Side-chain edits in a minibinder against holo-[acyl-carrier-protein] synthase

Target, holo-[acyl-carrier-protein] synthase from Bullifex: MLSTGIDIVKNSRFDNISDRLRDHLFTDYEIENSNGKSEYYASRFASKEAFVKALGTGFIKNITPKCIEVRKNSNNQPYLVLTKDILDMIGSREVSLSISHEKEYSVAMVVIS

Starting minibinder, 77 residues: QKKINFDFLNLDDEEFLRKLLSRFPPPTKEQTEAIEQFVRLLFSPLKQERKKYGFTKEEARGIIKKSIAAFFKILNQ

The predicted pose of the binder on its target:
């Protein structure tokens, strides 16, 4: 059975975000690699939202935005790094992430298969 | 072969989506169900974001095209 989630985020939502909000939503790795760009943050937030939608939980006590880290491999393909607790919930299923951009928006789709 | 159910779409969006889907190999029965569920999930946030951000028809259809292509890539892996 496939579980899917999609989220769409306007890039400007992440213009000049506070350090407190940034540190709440993003891992140190993500912040260090952002160059402060709104599109970078918007796409990562959309990815995390899409993932928790696919998982079926939303963000809850043990599943926070910092539990989900977005990375890109050497071919610039996005993937997720997840905490052990989330990996245990997924079990042997695979997680696929797609990020795209349309004008001023970032779109993320997650499939758990 | 069961027809994909798009009763939740207006006629313009249904016509667009059927034309787009015709570019891909015919789905299996299991794939048909997955596609229907995916389309429902895709169109729900697009409808809400259109109200909130004023998406043009072209912007929405661009998102749909990219999302469908990505989904079929996953289905055929």
């Amino acid at each position: 059975m496939l579980s899917t989630g999609i989220d769409i985020v306007k890039n400007s939502r992440f213009d000049n975000i506070s350090d407190r909000l940034r540190d709440h939503l993003f891992t140190d790795y993500e912040i260090e690699n952002s160059n402060g760009k709104s599109e970078y943050y918007a796409s990562r937030f959309a990815s995390k939202e899409a993932f928790v939608k696919a998982l079926g939980t939303g963000f809850i006590k043990n599943i926070t935005p910092k539990c989900i880290e977005v990375r890109k491999n050497s071919n610039n393909q996005p993937y997720l790094v997840l905490t052990k607790d989330i990996l245990d919930m997924i079990g042997s299923r695979e997680v696929s992430l797609s990020i795209s951009h349309e004008k001023e928006y970032s779109v993320a789709m997650v499939v758990i298969s | 072969q069961k027809k994909i159910n798009f009763d939740f779409l207006n006629l313009d969006d249904e016509e667009f989506l059927r034309k787009l889907l015709s570019r891909f190999p015919p789905p299996t029965k299991e794939q048909t169900e997955a596609i229907e569920q995916f389309v429902r999930l895709l169109f729900s946030p697009l409808k809400q974001e259109r109200k909130k951000y004023g998406f043009t028809k072209e912007e929405a259809r661009g998102i749909i095209k990219k999302s469908i292509a990505a989904f079929f890539k996953i289905l055929n892996q």

The site lay mostly on target strands, including I6, I8, Y105, V107, M109 and V111, bordered by L2 and the polar residues K10, K53, E102 and K103. The binder met it with helices 2 and 3 and the loop between them. All structures and binding outcomes here were computational predictions, and none was measured. Each candidate was built on, and compared with, the best design so far, called the template.

S67D, in helix 3, ranked worse than the starting template. Serine had grazed target V107 and M109, and the aspartate candidate could not be placed reliably. A carboxylate beside these nonpolar residues was probably costly to strip of water.

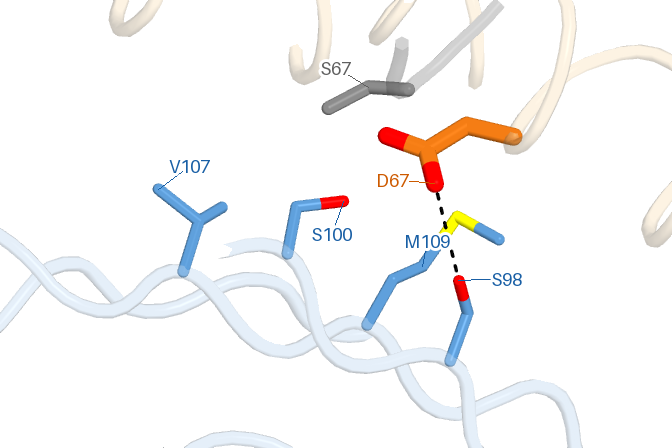
S67D near target S98, S100, V107 and M109, with the old side chain gray, the new one orange and target residues blue. Dashes in these pictures mark polar contacts in a single prediction; the text goes by what most predictions agree on, which may be fewer bonds.

F71Y, also in helix 3, left the ranking about level. Phenylalanine had rested against target L2, M109 and V111. The tyrosine candidate's position was uncertain, so the role of the added hydroxyl was unclear, and the template stayed.

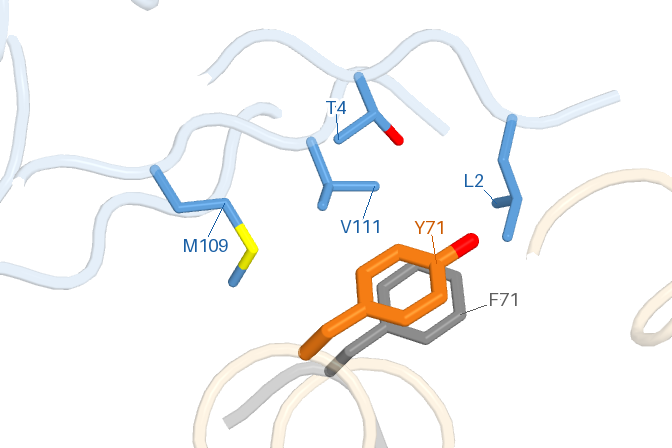
F71Y with target L2, T4, M109 and V111.

K66E was predicted to diminish binding. This helix 3 lysine had formed a hydrogen bond to the backbone of target H101 and a salt bridge with E102. No dependable complex emerged with glutamate, which would lose both and probably repel E102.

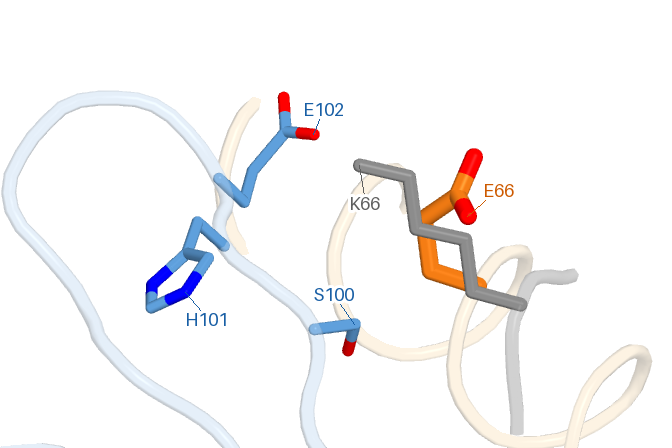
K66E beside target S100, H101 and E102.

F55M+I63Q underperformed in silico. The binder's loop residue F55 had lain against target Y105, and its helix 3 residue I63 against E102 and V107. Glutamine may have been too polar there, but the placement was uncertain and the edits were not separated.

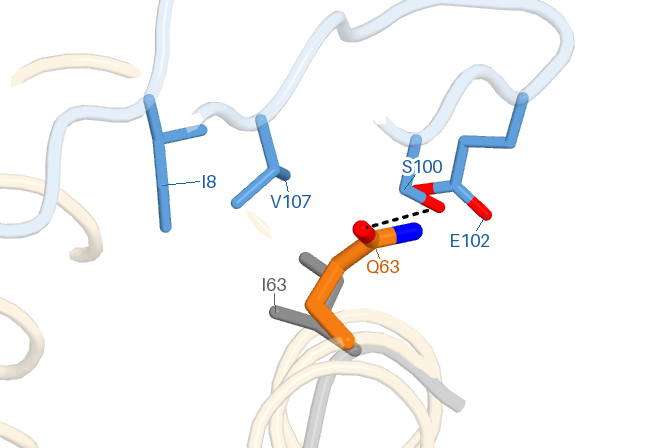
I63Q among target I8, S100, E102 and V107.

Q37W+E59D also ranked worse. Binder Q37, in helix 2, had made no lasting target contact, while E59, in helix 3, had touched target K103. Without a reliable complex, neither the bulky ring nor the shorter acid could be singled out.

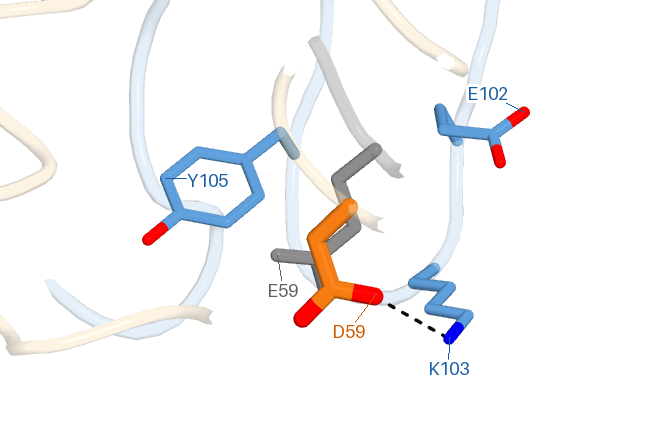
E59D near target E102, K103 and Y105.

With A34R, in helix 2, predicted binding fell. Alanine had only brushed target L2. A long, charged arginine may have fitted poorly there, although the binder's position was too uncertain to tell.

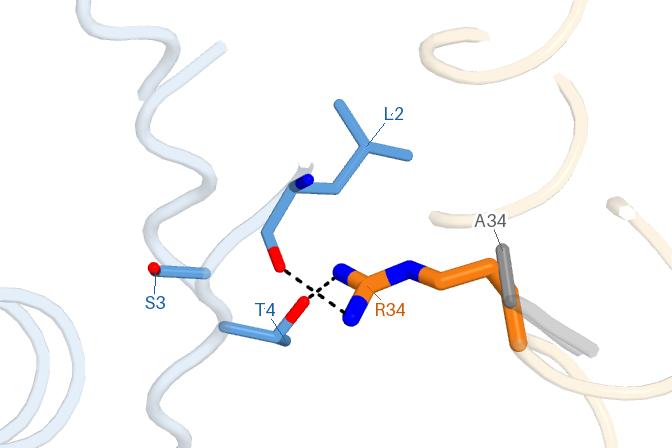
A34R beside target L2, S3 and T4.

F38N+I74M ranked about the same and was not kept. In helix 2, asparagine traded phenylalanine's contacts with target T4, I6 and M109 for a hydrogen bond to T4. In helix 3, methionine retained isoleucine's contacts with target S96 and V111 and reached L97, S98 and M109, while binder E30 met target L2. Gains and losses may have cancelled.

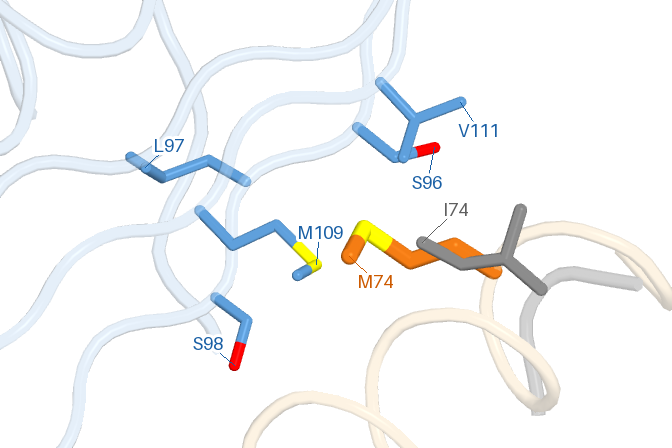
I74M with target S96, L97, S98, M109 and V111.

G62Y+K66T, both in helix 3, underperformed in silico and gave no trustworthy complex. Glycine had skimmed target E102, where tyrosine might crowd, and threonine could not reproduce lysine's salt bridge. The result agreed with K66E without isolating either edit.

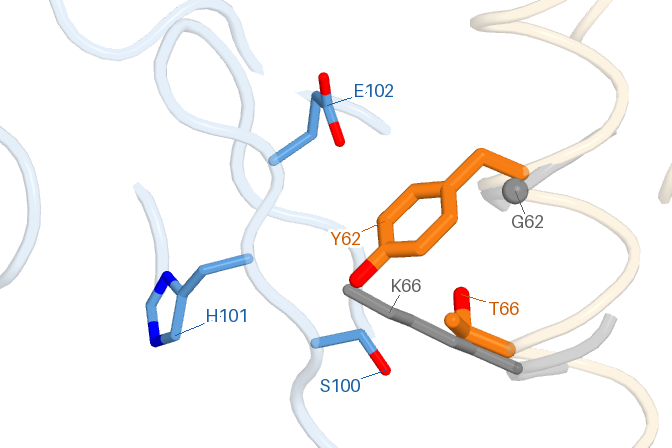
G62Y+K66T near target S100, H101 and E102.

P45Q, in helix 2, ranked far better and became the template. Proline had made no consistent target contact, whereas glutamine lay against target I6 and hydrogen-bonded to K53. Removing proline may also have steadied the helix by restoring a backbone NH. Binder E59 gained contact with target Y105, and the improvement came despite like charges approaching: binder E49 near target D7, and binder K52 near target R13.

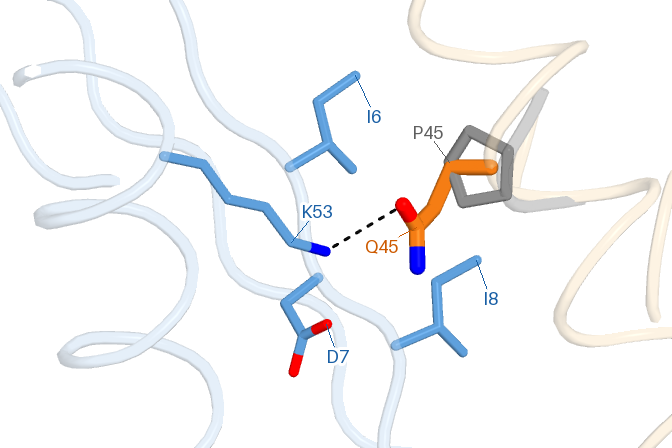
P45Q with target I6, D7, I8 and K53.

On this template, F71L was predicted to diminish binding. Phenylalanine had covered target M109 and V111, but the smaller leucine reached only M109. Binder L41 also lost target T4, and binder E59 lost Y105. Thinner nonpolar coverage was a plausible cause.

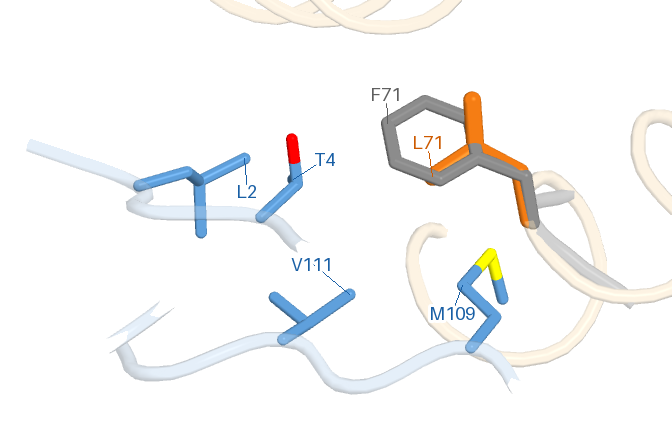
F71L near target L2, T4, M109 and V111.

I74L ranked worse too. Leucine kept isoleucine's contacts with target S96 and V111 and added M109, so the contacts did not explain the decline.

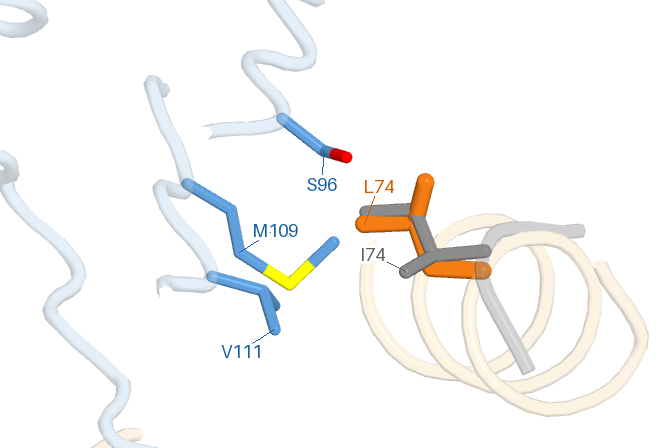
I74L against target S96, M109 and V111.

L41E+F71L outperformed the template in silico, and both edits were carried forward. In helix 2, L41 had touched target T4 and I6; glutamate kept I6 and formed a salt bridge with target K53. Binder Q45 switched its hydrogen bond from K53 to the target's I6 backbone, and binder E30 and A34 met target L2. Binder E49 lost contact with target I8 and its unfavorable approach to D7. L71 again reached only M109. Because F71L alone had ranked worse, the gain pointed to L41E, probably through its charge pairing, although L41E was never tested alone.

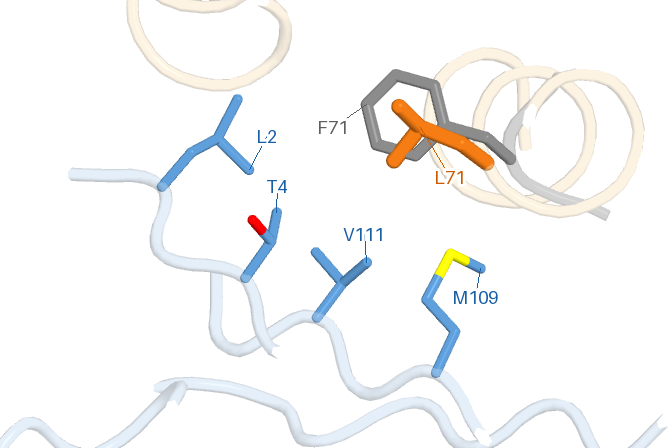
F71L, from L41E+F71L, with target L2, T4, M109 and V111.

F55M, this time alone, was predicted to boost binding and entered the template. Like phenylalanine, methionine rested on target Y105, but binder E59 now touched Y105 as well, and binder I63 reached target I8 and Y105. The flexible side chain may have let helix 3 settle closer. This cast suspicion on I63Q in the earlier pair, though the template had since changed.

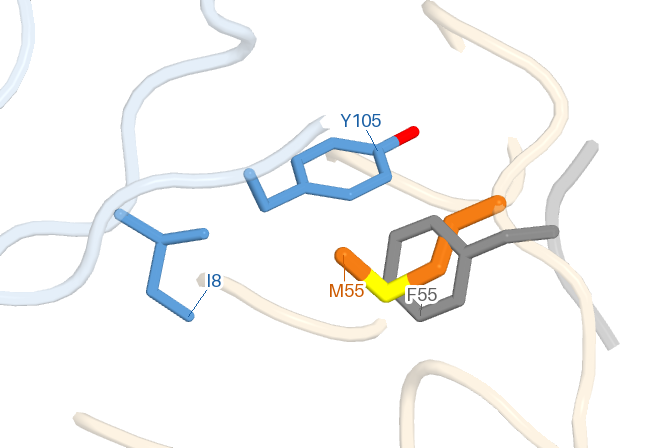
F55M beside target I8 and Y105.

K2E+E59D made no clear difference to the ranking and was set aside. Binder position 2, in a loop, had no regular target contact with either residue. Aspartate at 59 kept target K103, lost Y105 and sat near the like-charged E102, while binder K66 lost target S100. These changes carried no evident net cost.

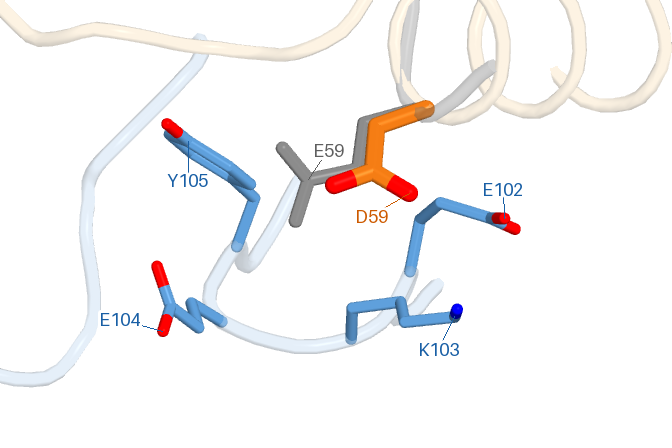
E59D with target E102, K103, E104 and Y105.

Y53H, in helix 2, tied roughly with the template, which was retained. Tyrosine had leaned on target K10 and R13, whereas histidine made backbone-mediated hydrogen bonds with K10 and Y105. Binder Q31 and E59 met target L2 and E102, respectively, and binder Q77 hydrogen-bonded to target S96, but binder K66 lost S100. The exchange appeared even.

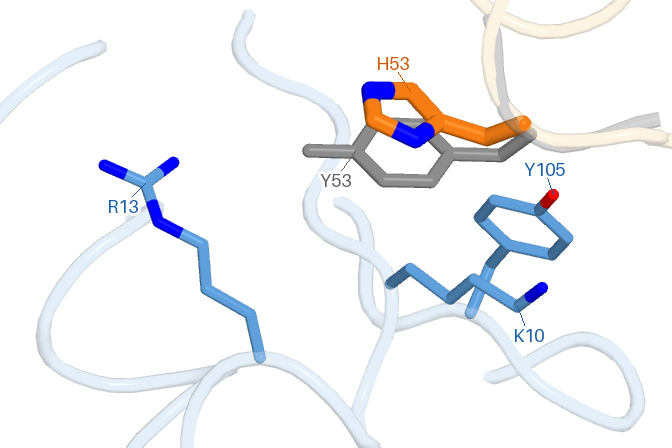
Y53H near target K10, R13 and Y105.

M55L+I63L ranked worse. Leucine at 55 still touched target Y105, while leucine at 63 kept target E102, Y105 and V107 but lost I8. Isoleucine's branching may have fitted better, though either edit could have been responsible.

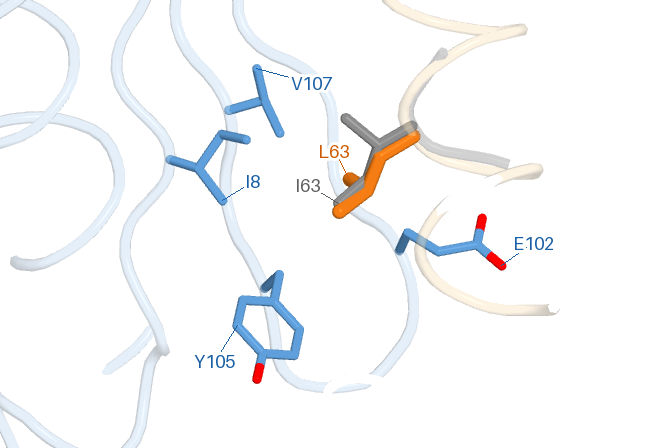
I63L among target I8, E102, Y105 and V107.

S67H underperformed in silico. Serine had lightly touched target I6, V107 and M109; histidine pressed against I6, S100 and V107 and hydrogen-bonded to S100. However, binder I63 lost target I8 and Y105, suggesting that the larger ring displaced useful packing nearby.

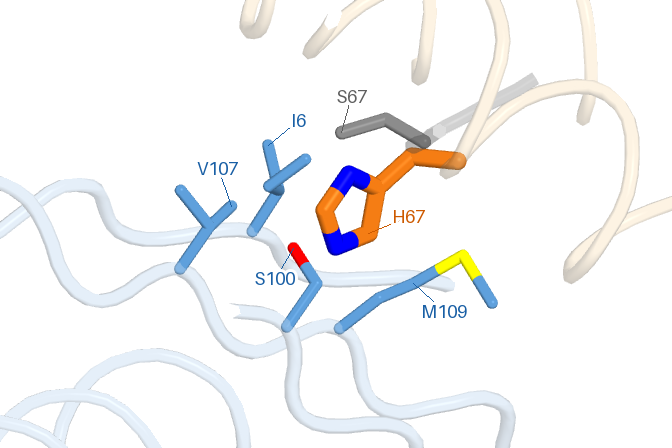
S67H with target I6, S100, V107 and M109.

I63Y was predicted to weaken binding. Tyrosine kept target E102, Y105 and V107 and hydrogen-bonded to the E102 backbone, but lost I8. Binder Q31, F38 and E41 gained contacts with target L2, T4 and K53, respectively, while binder E59 lost K103 and Y105 and binder K66 lost S100. The ring probably shifted helix 3 unfavorably.

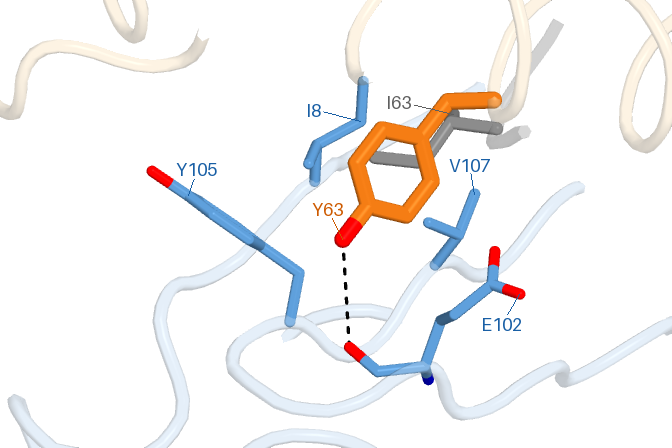
I63Y against target I8, E102, Y105 and V107.

The best design overall was L41E+P45Q+F55M+F71L, which ranked far better than the start and had a confidently predicted interface.

Final minibinder: QKKINFDFLNLDDEEFLRKLLSRFPPPTKEQTEAIEQFVRELFSQLKQERKKYGMTKEEARGIIKKSIAALFKILNQ

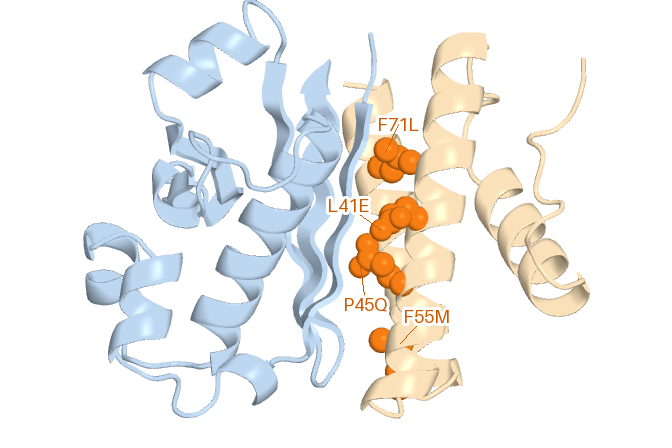
The final complex, with the target pale blue, the binder pale orange and side chains that differ from the start as orange spheres.

The predictions favored a binder that covered the target's nonpolar strands and paired with the polar groups around them. The largest gain came from glutamine at binder position 45, which in the final design hydrogen-bonded to the target backbone at I6 and I8. An acid at 41 suited target K53, and lysine at 66 suited target E102 and the H101 backbone. Methionine at 55 against target Y105, isoleucine at 63 against I8 and V107, and isoleucine at 74 against V111 were the preferred nonpolar side chains, with binder F38, L42 and L46 covering target I6, I8 and M109. Leucine at 71 was retained without evidence that it helped.

The predictions disfavored proline at binder position 45, arginine at 34, an acid at 66, aspartate or histidine in place of the small serine at 67, tyrosine at 63 and leucine at 74. Added contacts or hydrogen bonds did not by themselves improve the ranking, particularly when binder position 63 lost its contact with target I8.